# Substitutions in an antibody Fv against a RadC-like JAB domain protein

The target is a RadC-like JAB domain-containing protein from Sphingobium.

Target sequence: MRPQSPSWTKYLQCNEESPERAAIFFANHRAAIIDIWMIEGTKHSVSLPVKDIVQKSRHLRACQIMVIHTHPSGNPNPSPQDVTMTRLLAARLRQQRQRLTDHIILTHNRYFSFRSNRML

Starting Fv, with heavy (H:) and light (L:) chains each numbered sequentially and target residues left unprefixed: VH: EVQLVESGGGLVQPGGSLRLSCAASGFTINSAFMHWVRQAPGQGLEWVAYIYPSSGIISYADSVKGRFTISADTSKNTAYLQMNSLRAEDTAVYYCARAAYLIRGSTIGAFFEYWGQGTLVTVSS VL: DIQMTQSPSSLSASVGDRVTITCRASQSINDWLAWYQQKPGKAPKLLIYSASTLQSGVPSRFSGSRSGTDFTLTISSLQPEDFATYYCQQGYVAYEQFTFGQGTKVEIK

Predicted complex (target, then binder):
Amino acid sequence: MRPQSPSWTKYLQCNEESPERAAIFFANHRAAIIDIWMIEGTKHSVSLPVKDIVQKSRHLRACQIMVIHTHPSGNPNPSPQDVTMTRLLAARLRQQRQRLTDHIILTHNRYFSFRSNRML
Amino acid sequence: EVQLVESGGGLVQPGGSLRLSCAASGFTINSAFMHWVRQAPGQGLEWVAYIYPSSGIISYADSVKGRFTISADTSKNTAYLQMNSLRAEDTAVYYCARAAYLIRGSTIGAFFEYWGQGTLVTVSS
Amino acid sequence: DIQMTQSPSSLSASVGDRVTITCRASQSINDWLAWYQQKPGKAPKLLIYSASTLQSGVPSRFSGSRSGTDFTLTISSLQPEDFATYYCQQGYVAYEQFTFGQGTKVEIK
């Protein structure tokens, strides 16, 4: 059973030839999703635009943010850059009283949750 | 006030086509999850498809894949369901619905907050 | 595919009765279960979401609960306006489907 496989999985190709992709979910105080922002990276990385995410979250008056991104390589583990950007995003969202609820890395058959691994 | 008004239902022969419209008011559909749910006469509810227009996210039930196409025109604040290769089992009242998607931890759940009145599609010789 | 088994298919009850309707998911859906009421000739109306959260404007005689993959809708004291068909719906987005139970028709005895 896949604990997290959003309805948009058909848009995020996840095979050896796919680029890394990310979806950023912005939610209000009732945890209802009010916007989704899709980002495409390279075959080997996707760079989270932390400043832009924080600015958009403030404009939307979001309360909760969740990030899902793909590793076409099949390795569900976060890169050092993934860890650094996730920590920065979480810290900046906290400064404006918002919360990064989780960052999920998906592969074709595996996943990694920052929250479940106590990295948030 | 949120309102959803479906139109375009009618009588059509098997193999035919029909396009349903869902005109929304009280919100902009660009950042809304717009769904179609159908109900055959005397039967239960069956989810059909949804679209999230701003990101182009779309999904279909297996029963309609390849035959139905969901779309949206944000300038008209209207969602559409193009139904091709219609079959007798597609006979139903088709509801347009707006769903809420909630985040809890690492999971997302959805449920249908607002419903239109429905439009009847009858597929019969 | 995830199956939602709703029981009973129908029941007869009197005003004032406590009514219980059950929905079982074939696999885990977390708390992502909603309940709807549908009266003849009308669209469904959301009653409960996230298994136990009452939708705004819904009378407090309606309640929902979960035990594992078993979900229950309870009407503590049935009113005349509660004669309707009730549906459960799983909304665990990861399954890429939104499955309804087959419905429970509540009729006056």

All structures and binding effects here are computed rather than measured, and may be mistaken.

Design 1. H:F33N+H:T107E gives a far poorer predicted binder than the starting Fv. H:F33 in CDR-H1 rests against I33 and I36, while H:T107 in CDR-H3 only grazes Q4. The variant cannot be placed reliably on the target. Asparagine plausibly suits the isoleucines less well than phenylalanine, but the new glutamate may also contribute.

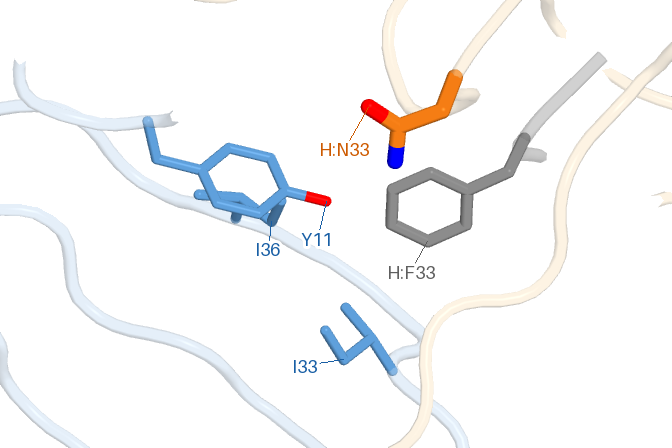
H:F33N near Y11, I33 and I36, with the old side chain gray, the new one orange and target residues blue. The close-ups each come from a single predicted structure, whose polar contacts are dashed; the text follows the consensus of the predictions, so the two can differ.

Design 2. H:G105A leaves predicted affinity about the same. This CDR-H3 glycine brushes M66 and T101. Alanine makes no lasting contact, although neighboring H:S106 gains a hydrogen bond to D102. The starting Fv remains the running best.

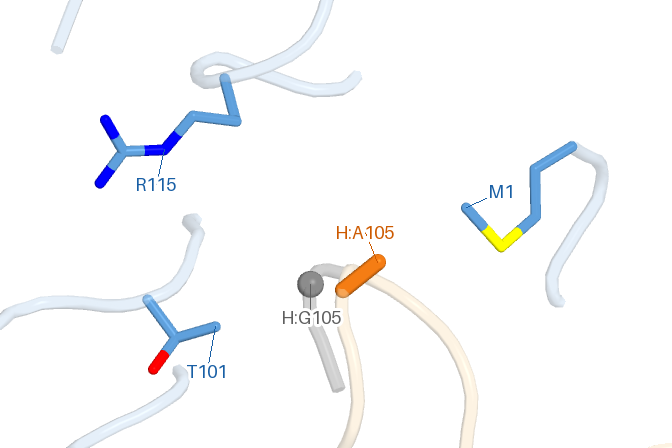
H:G105A with target residues M1, T101 and R115.

Design 3. H:F33Y+H:I57G+L:Y95L is expected to hurt binding. Originally H:F33 lies against I33 and I36, H:I57 in CDR-H2 against Y11 and I36, and L:Y95 in CDR-L3 just reaches S5. No dependable binding geometry emerges afterward. Glycine removes a hydrophobic side chain from the interface, a likely cost that cannot be separated from the other substitutions.

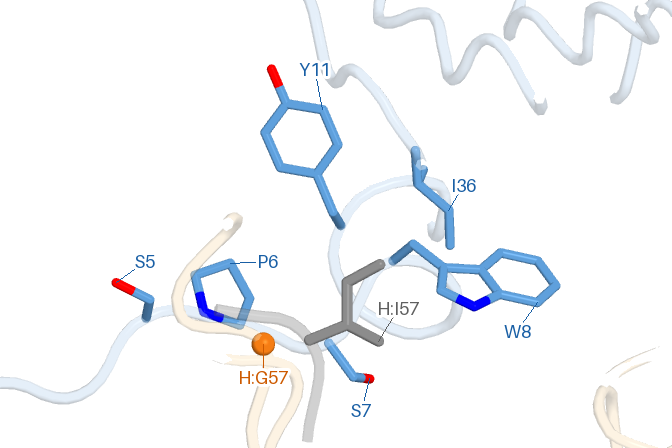
H:I57G with target residues S5 to W8, Y11 and I36.

Design 4. L:Y95V makes a better predicted binder and becomes the running best. The tyrosine has only a glancing contact with S5, and valine has no persistent one, so direct contacts do not explain the gain. A smaller residue may let CDR-L3 settle more easily beside the target's N-terminal segment.

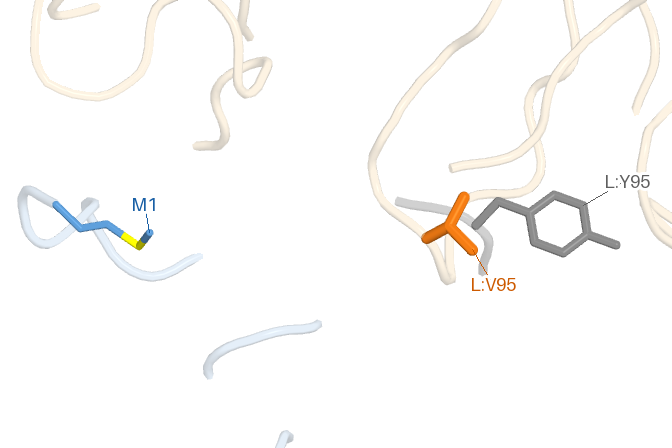
L:Y95V with target residue M1.

Design 5. With H:G105S, predicted affinity is essentially unchanged. Glycine skims M66, T101 and D102, whereas the serine finds no stable partner. Like alanine, it appears tolerated but offers nothing extra, and it is not kept.

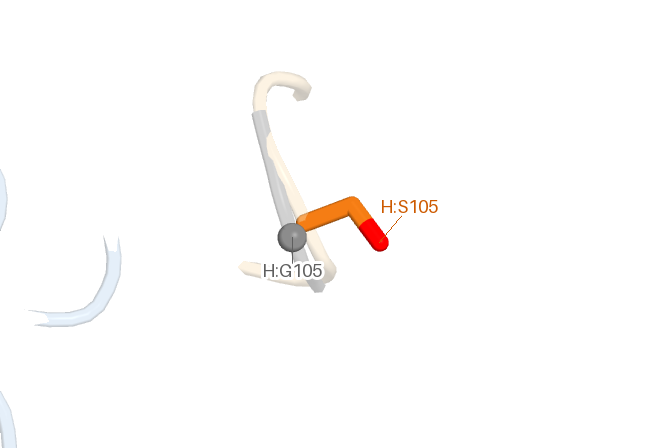
H:G105S, with no target residue close enough to be drawn.

Design 6. H:I108M+L:A94S is expected neither to help nor to hurt. H:I108 in CDR-H3 contacts W8, F25, I33 and M66. In a shifted pose, methionine keeps all but M66 and hydrogen-bonds through its backbone to S7. L:S94, replacing an alanine with no regular contact, sits against S7 and bonds to it backbone to backbone. However, H:I57 and L:V93 both lose W8. Gains and losses seem to cancel, and the running best stands.

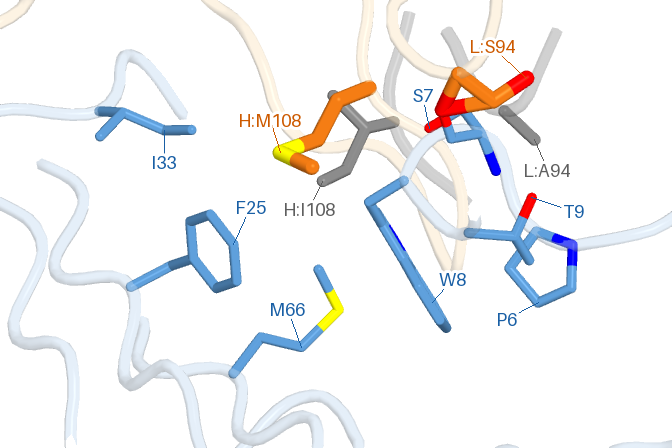
H:I108M+L:A94S with P6 to T9, F25, I33 and M66.

Design 7. H:S54G makes little difference to predicted affinity. The CDR-H2 serine's marginal contact with D35 disappears, while H:Y50 gains a hydrogen bond to the S7 backbone. The serine side chain seems to contribute little, and the substitution is not retained.

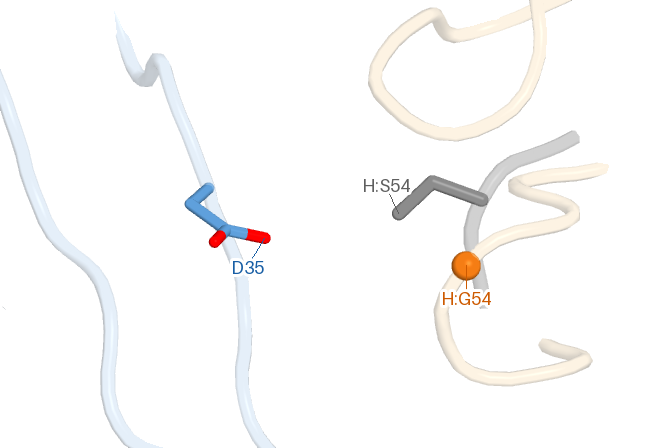
H:S54G with target residue D35.

Design 8. Under H:L102S, predicted affinity is far lower. This CDR-H3 leucine covers A32, and its neighbors H:Y101 and H:I103 form backbone hydrogen bonds with I33 and A31. With serine, the model finds no convincing complex. A small polar side chain probably cannot replace the nonpolar cover over A32, and may also unsettle the backbone pairing on either side.

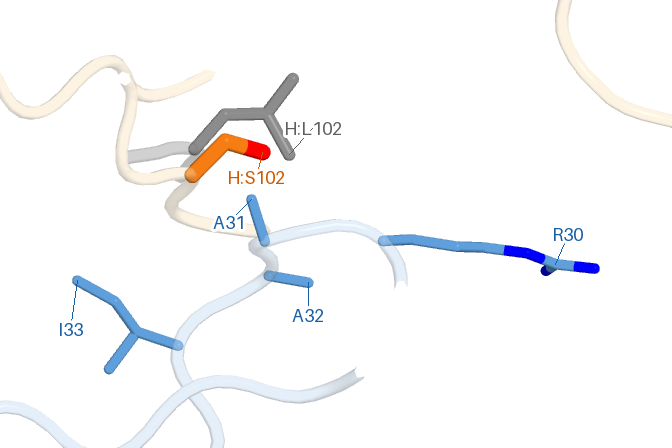
H:L102S with target residues R30 to I33.

Design 9. H:S59D+H:I103L is expected to help, and both substitutions enter the running best. Where the CDR-H2 serine had no consistent partner, aspartate contacts S7 and forms a salt bridge with K10. H:L103 preserves the isoleucine's backbone bond to A31 and its contacts with I33 and M66, and also reaches A27. Elsewhere H:I57 gains M38, H:S106 lies against D102, and the H:G105 backbone bonds to T101. Charge pairing and a better hydrophobic fit are both plausible causes.

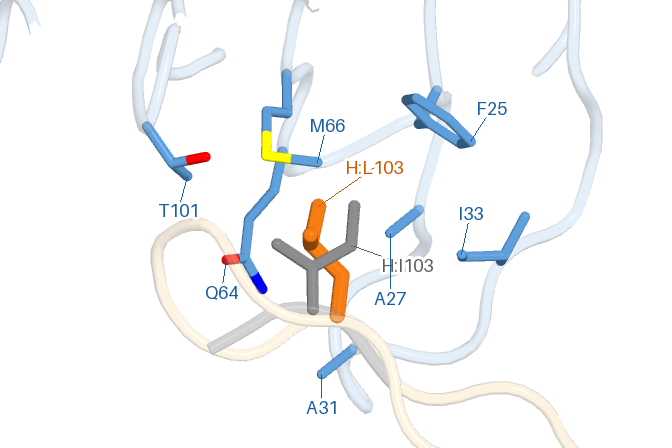
H:I103L amid F25, A27, A31, I33, Q64, M66 and T101.

Design 10. H:Y101A+H:L102F+H:L103V yields a much poorer predicted binder. Alanine retains the tyrosine's backbone bond and contact with I33, and phenylalanine touches A31 as well as A32. Valine keeps the bond to A31 and contacts with I33 and M66, but falls short of A27. The pose moves: the L:V95 backbone bonds to K10, but H:F33 loses I33, H:G105 loses T101 and H:S106 loses D102. Intact backbone pairing thus seems insufficient when the side chains fit differently, though no single substitution can be blamed.

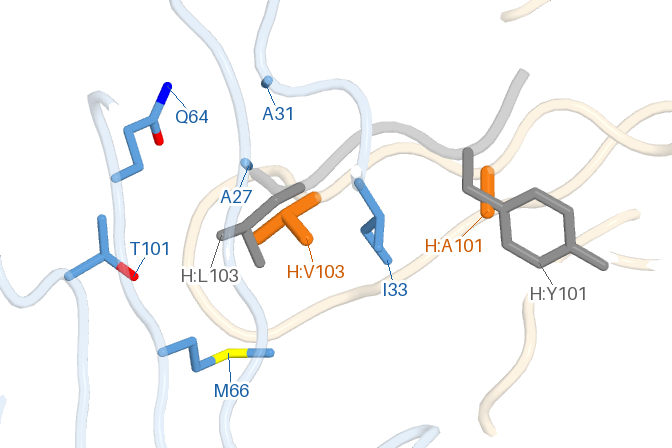
H:L103V+H:Y101A with A27, A31, I33, Q64, M66 and T101.

Design 11. For H:Y50F+H:S54T+H:G56F, all in CDR-H2, predicted affinity is far higher, and this becomes the running best. H:Y50 only grazed S7 and W8, whereas H:F50 rests against Y11. H:T54 remains marginal to D35, and H:F56, like the glycine, has no sustained contact. As the pose shifts, H:D59 gains contact and a hydrogen bond with Y11, the H:I108 backbone bonds to S7, and H:F33 loses I33. Better engagement of Y11 may explain the gain, but the credit belongs to the set.

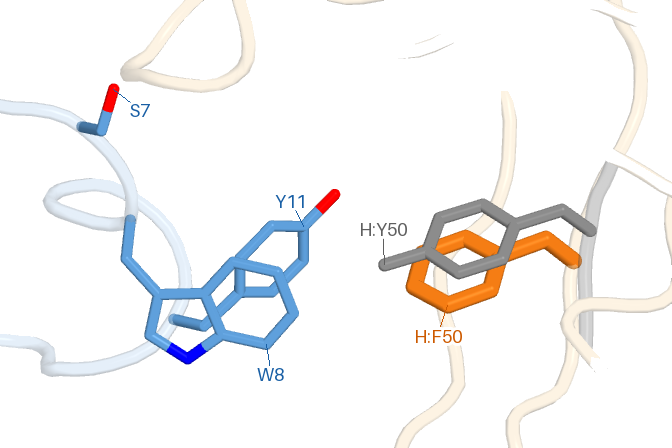
H:Y50F with target residues S7, W8 and Y11.

Design 12. L:S28E is about as good a predicted binder as the running best, which stays. The CDR-L1 serine hydrogen-bonds to Q4 through both backbone and side chain. Glutamate keeps only the backbone bond, suggesting that the hydroxyl is dispensable.

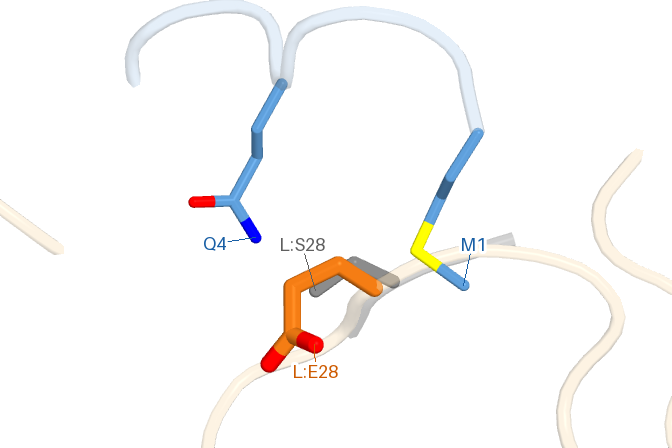
L:S28E with target residues M1 and Q4.

Design 13. H:D59Y+H:Y101E+L:S28N is expected to hurt badly. H:Y59 still touches K10, but gives up the salt bridge and all interaction with Y11. H:E101 holds the backbone bond to I33 without packing against it, and L:N28 lets go of Q4. In the altered pose, H:I108 loses its packing on S7, L:N30 its bond to Q4 and L:V93 its bond to S7. Losing the charge pair and placing a carboxylate beside hydrophobic I33 could each be costly.

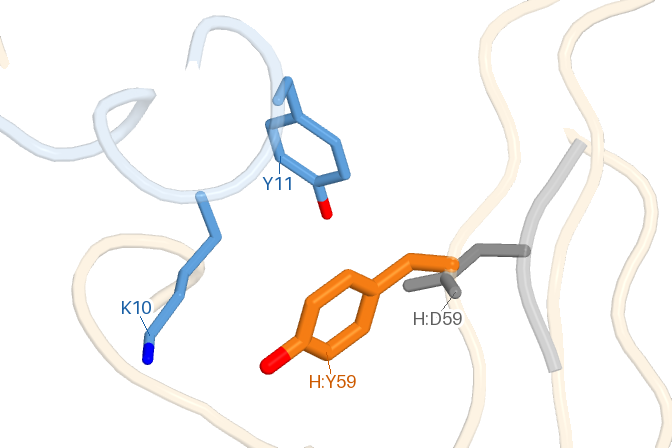
H:D59Y with target residues K10 and Y11.

Design 14. H:D59M alone makes predicted affinity much lower. Methionine still lies against Y11, but cannot reproduce the aspartate's hydrogen bond to it or the salt bridge with K10. Although H:I108 gains W8, L:S28 and L:N30 lose bonds to Q4, and L:V93 loses its backbone pairing with W8. The carboxylate appears to anchor the target's N-terminal segment, which would also fit the result with tyrosine.

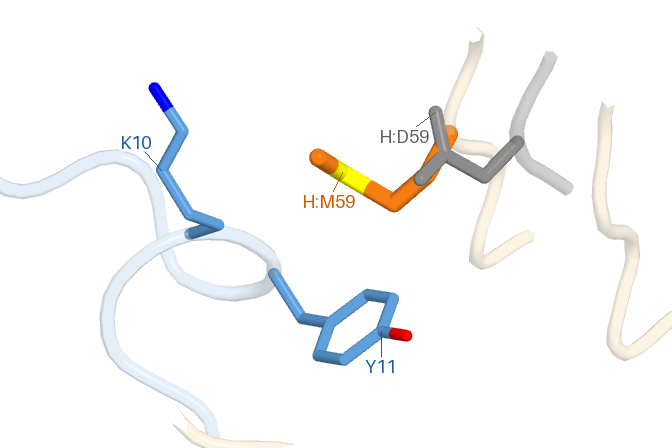
H:D59M with target residues K10 and Y11.

Design 15. H:Y101H produces a poorer predicted binder. Histidine keeps the backbone bond to I33 and adds a hydrogen bond to Y11, but no longer packs against I33. H:F33 regains I33, H:L102 reaches A31 and the H:S106 backbone bonds to W8. Meanwhile H:F50 loses Y11, and H:I57 loses W8 and M38. The new polar bonds apparently do not repay the lost hydrophobic packing.

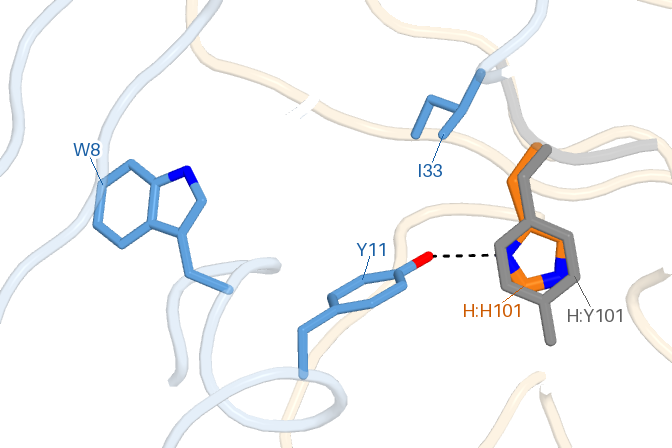
H:Y101H with target residues W8, Y11 and I33.

The best overall is design 11, a far better predicted binder than the starting Fv, with a confidently modelled interface. It carries H:Y50F+H:S54T+H:G56F+H:S59D+H:I103L+L:Y95V.

Final sequences: VH: EVQLVESGGGLVQPGGSLRLSCAASGFTINSAFMHWVRQAPGQGLEWVAFIYPTSFIIDYADSVKGRFTISADTSKNTAYLQMNSLRAEDTAVYYCARAAYLLRGSTIGAFFEYWGQGTLVTVSS VL: DIQMTQSPSSLSASVGDRVTITCRASQSINDWLAWYQQKPGKAPKLLIYSASTLQSGVPSRFSGSRSGTDFTLTISSLQPEDFATYYCQQGYVAVEQFTFGQGTKVEIK

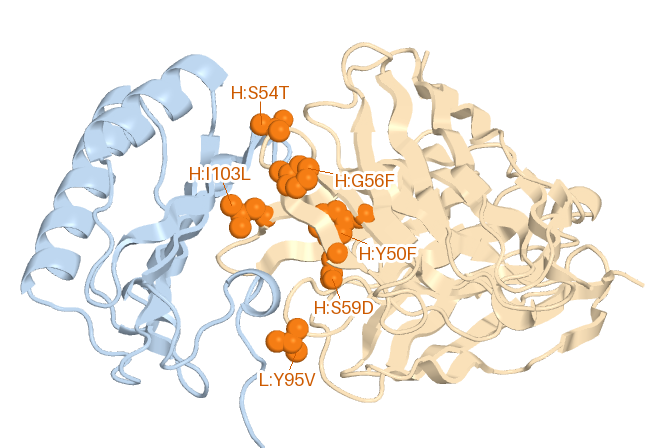
The final complex, with the target pale blue, the binder pale orange and side chains that differ from the start as orange spheres.

Against this target, the predictions favor a CDR-H3 that pairs its backbone with A31 and I33 while covering the surrounding hydrophobic surface. That means tyrosine at H:101, leucine at H:102 over A32, and a nonpolar side chain at H:103, where leucine reaches A27, I33 and M66. Isoleucine or methionine at H:108 covers F25 and I33.

They also favor aspartate at H:59 for K10 and Y11, and the CDR-H2 combination of H:F50, H:T54 and H:F56. Hydrophobic H:F33 and H:I57 against I36 look worth keeping, though neither was changed alone. Valine is preferred to tyrosine at L:95, in a loop that runs along the target's N-terminal segment, while H:54, H:105 and L:28 tolerate some variation.

The changes to avoid, by these predictions, are removing the H:59 carboxylate, making H:102 small and polar, and trading the H:101 tyrosine for a smaller or more polar residue, even when its backbone bond survives.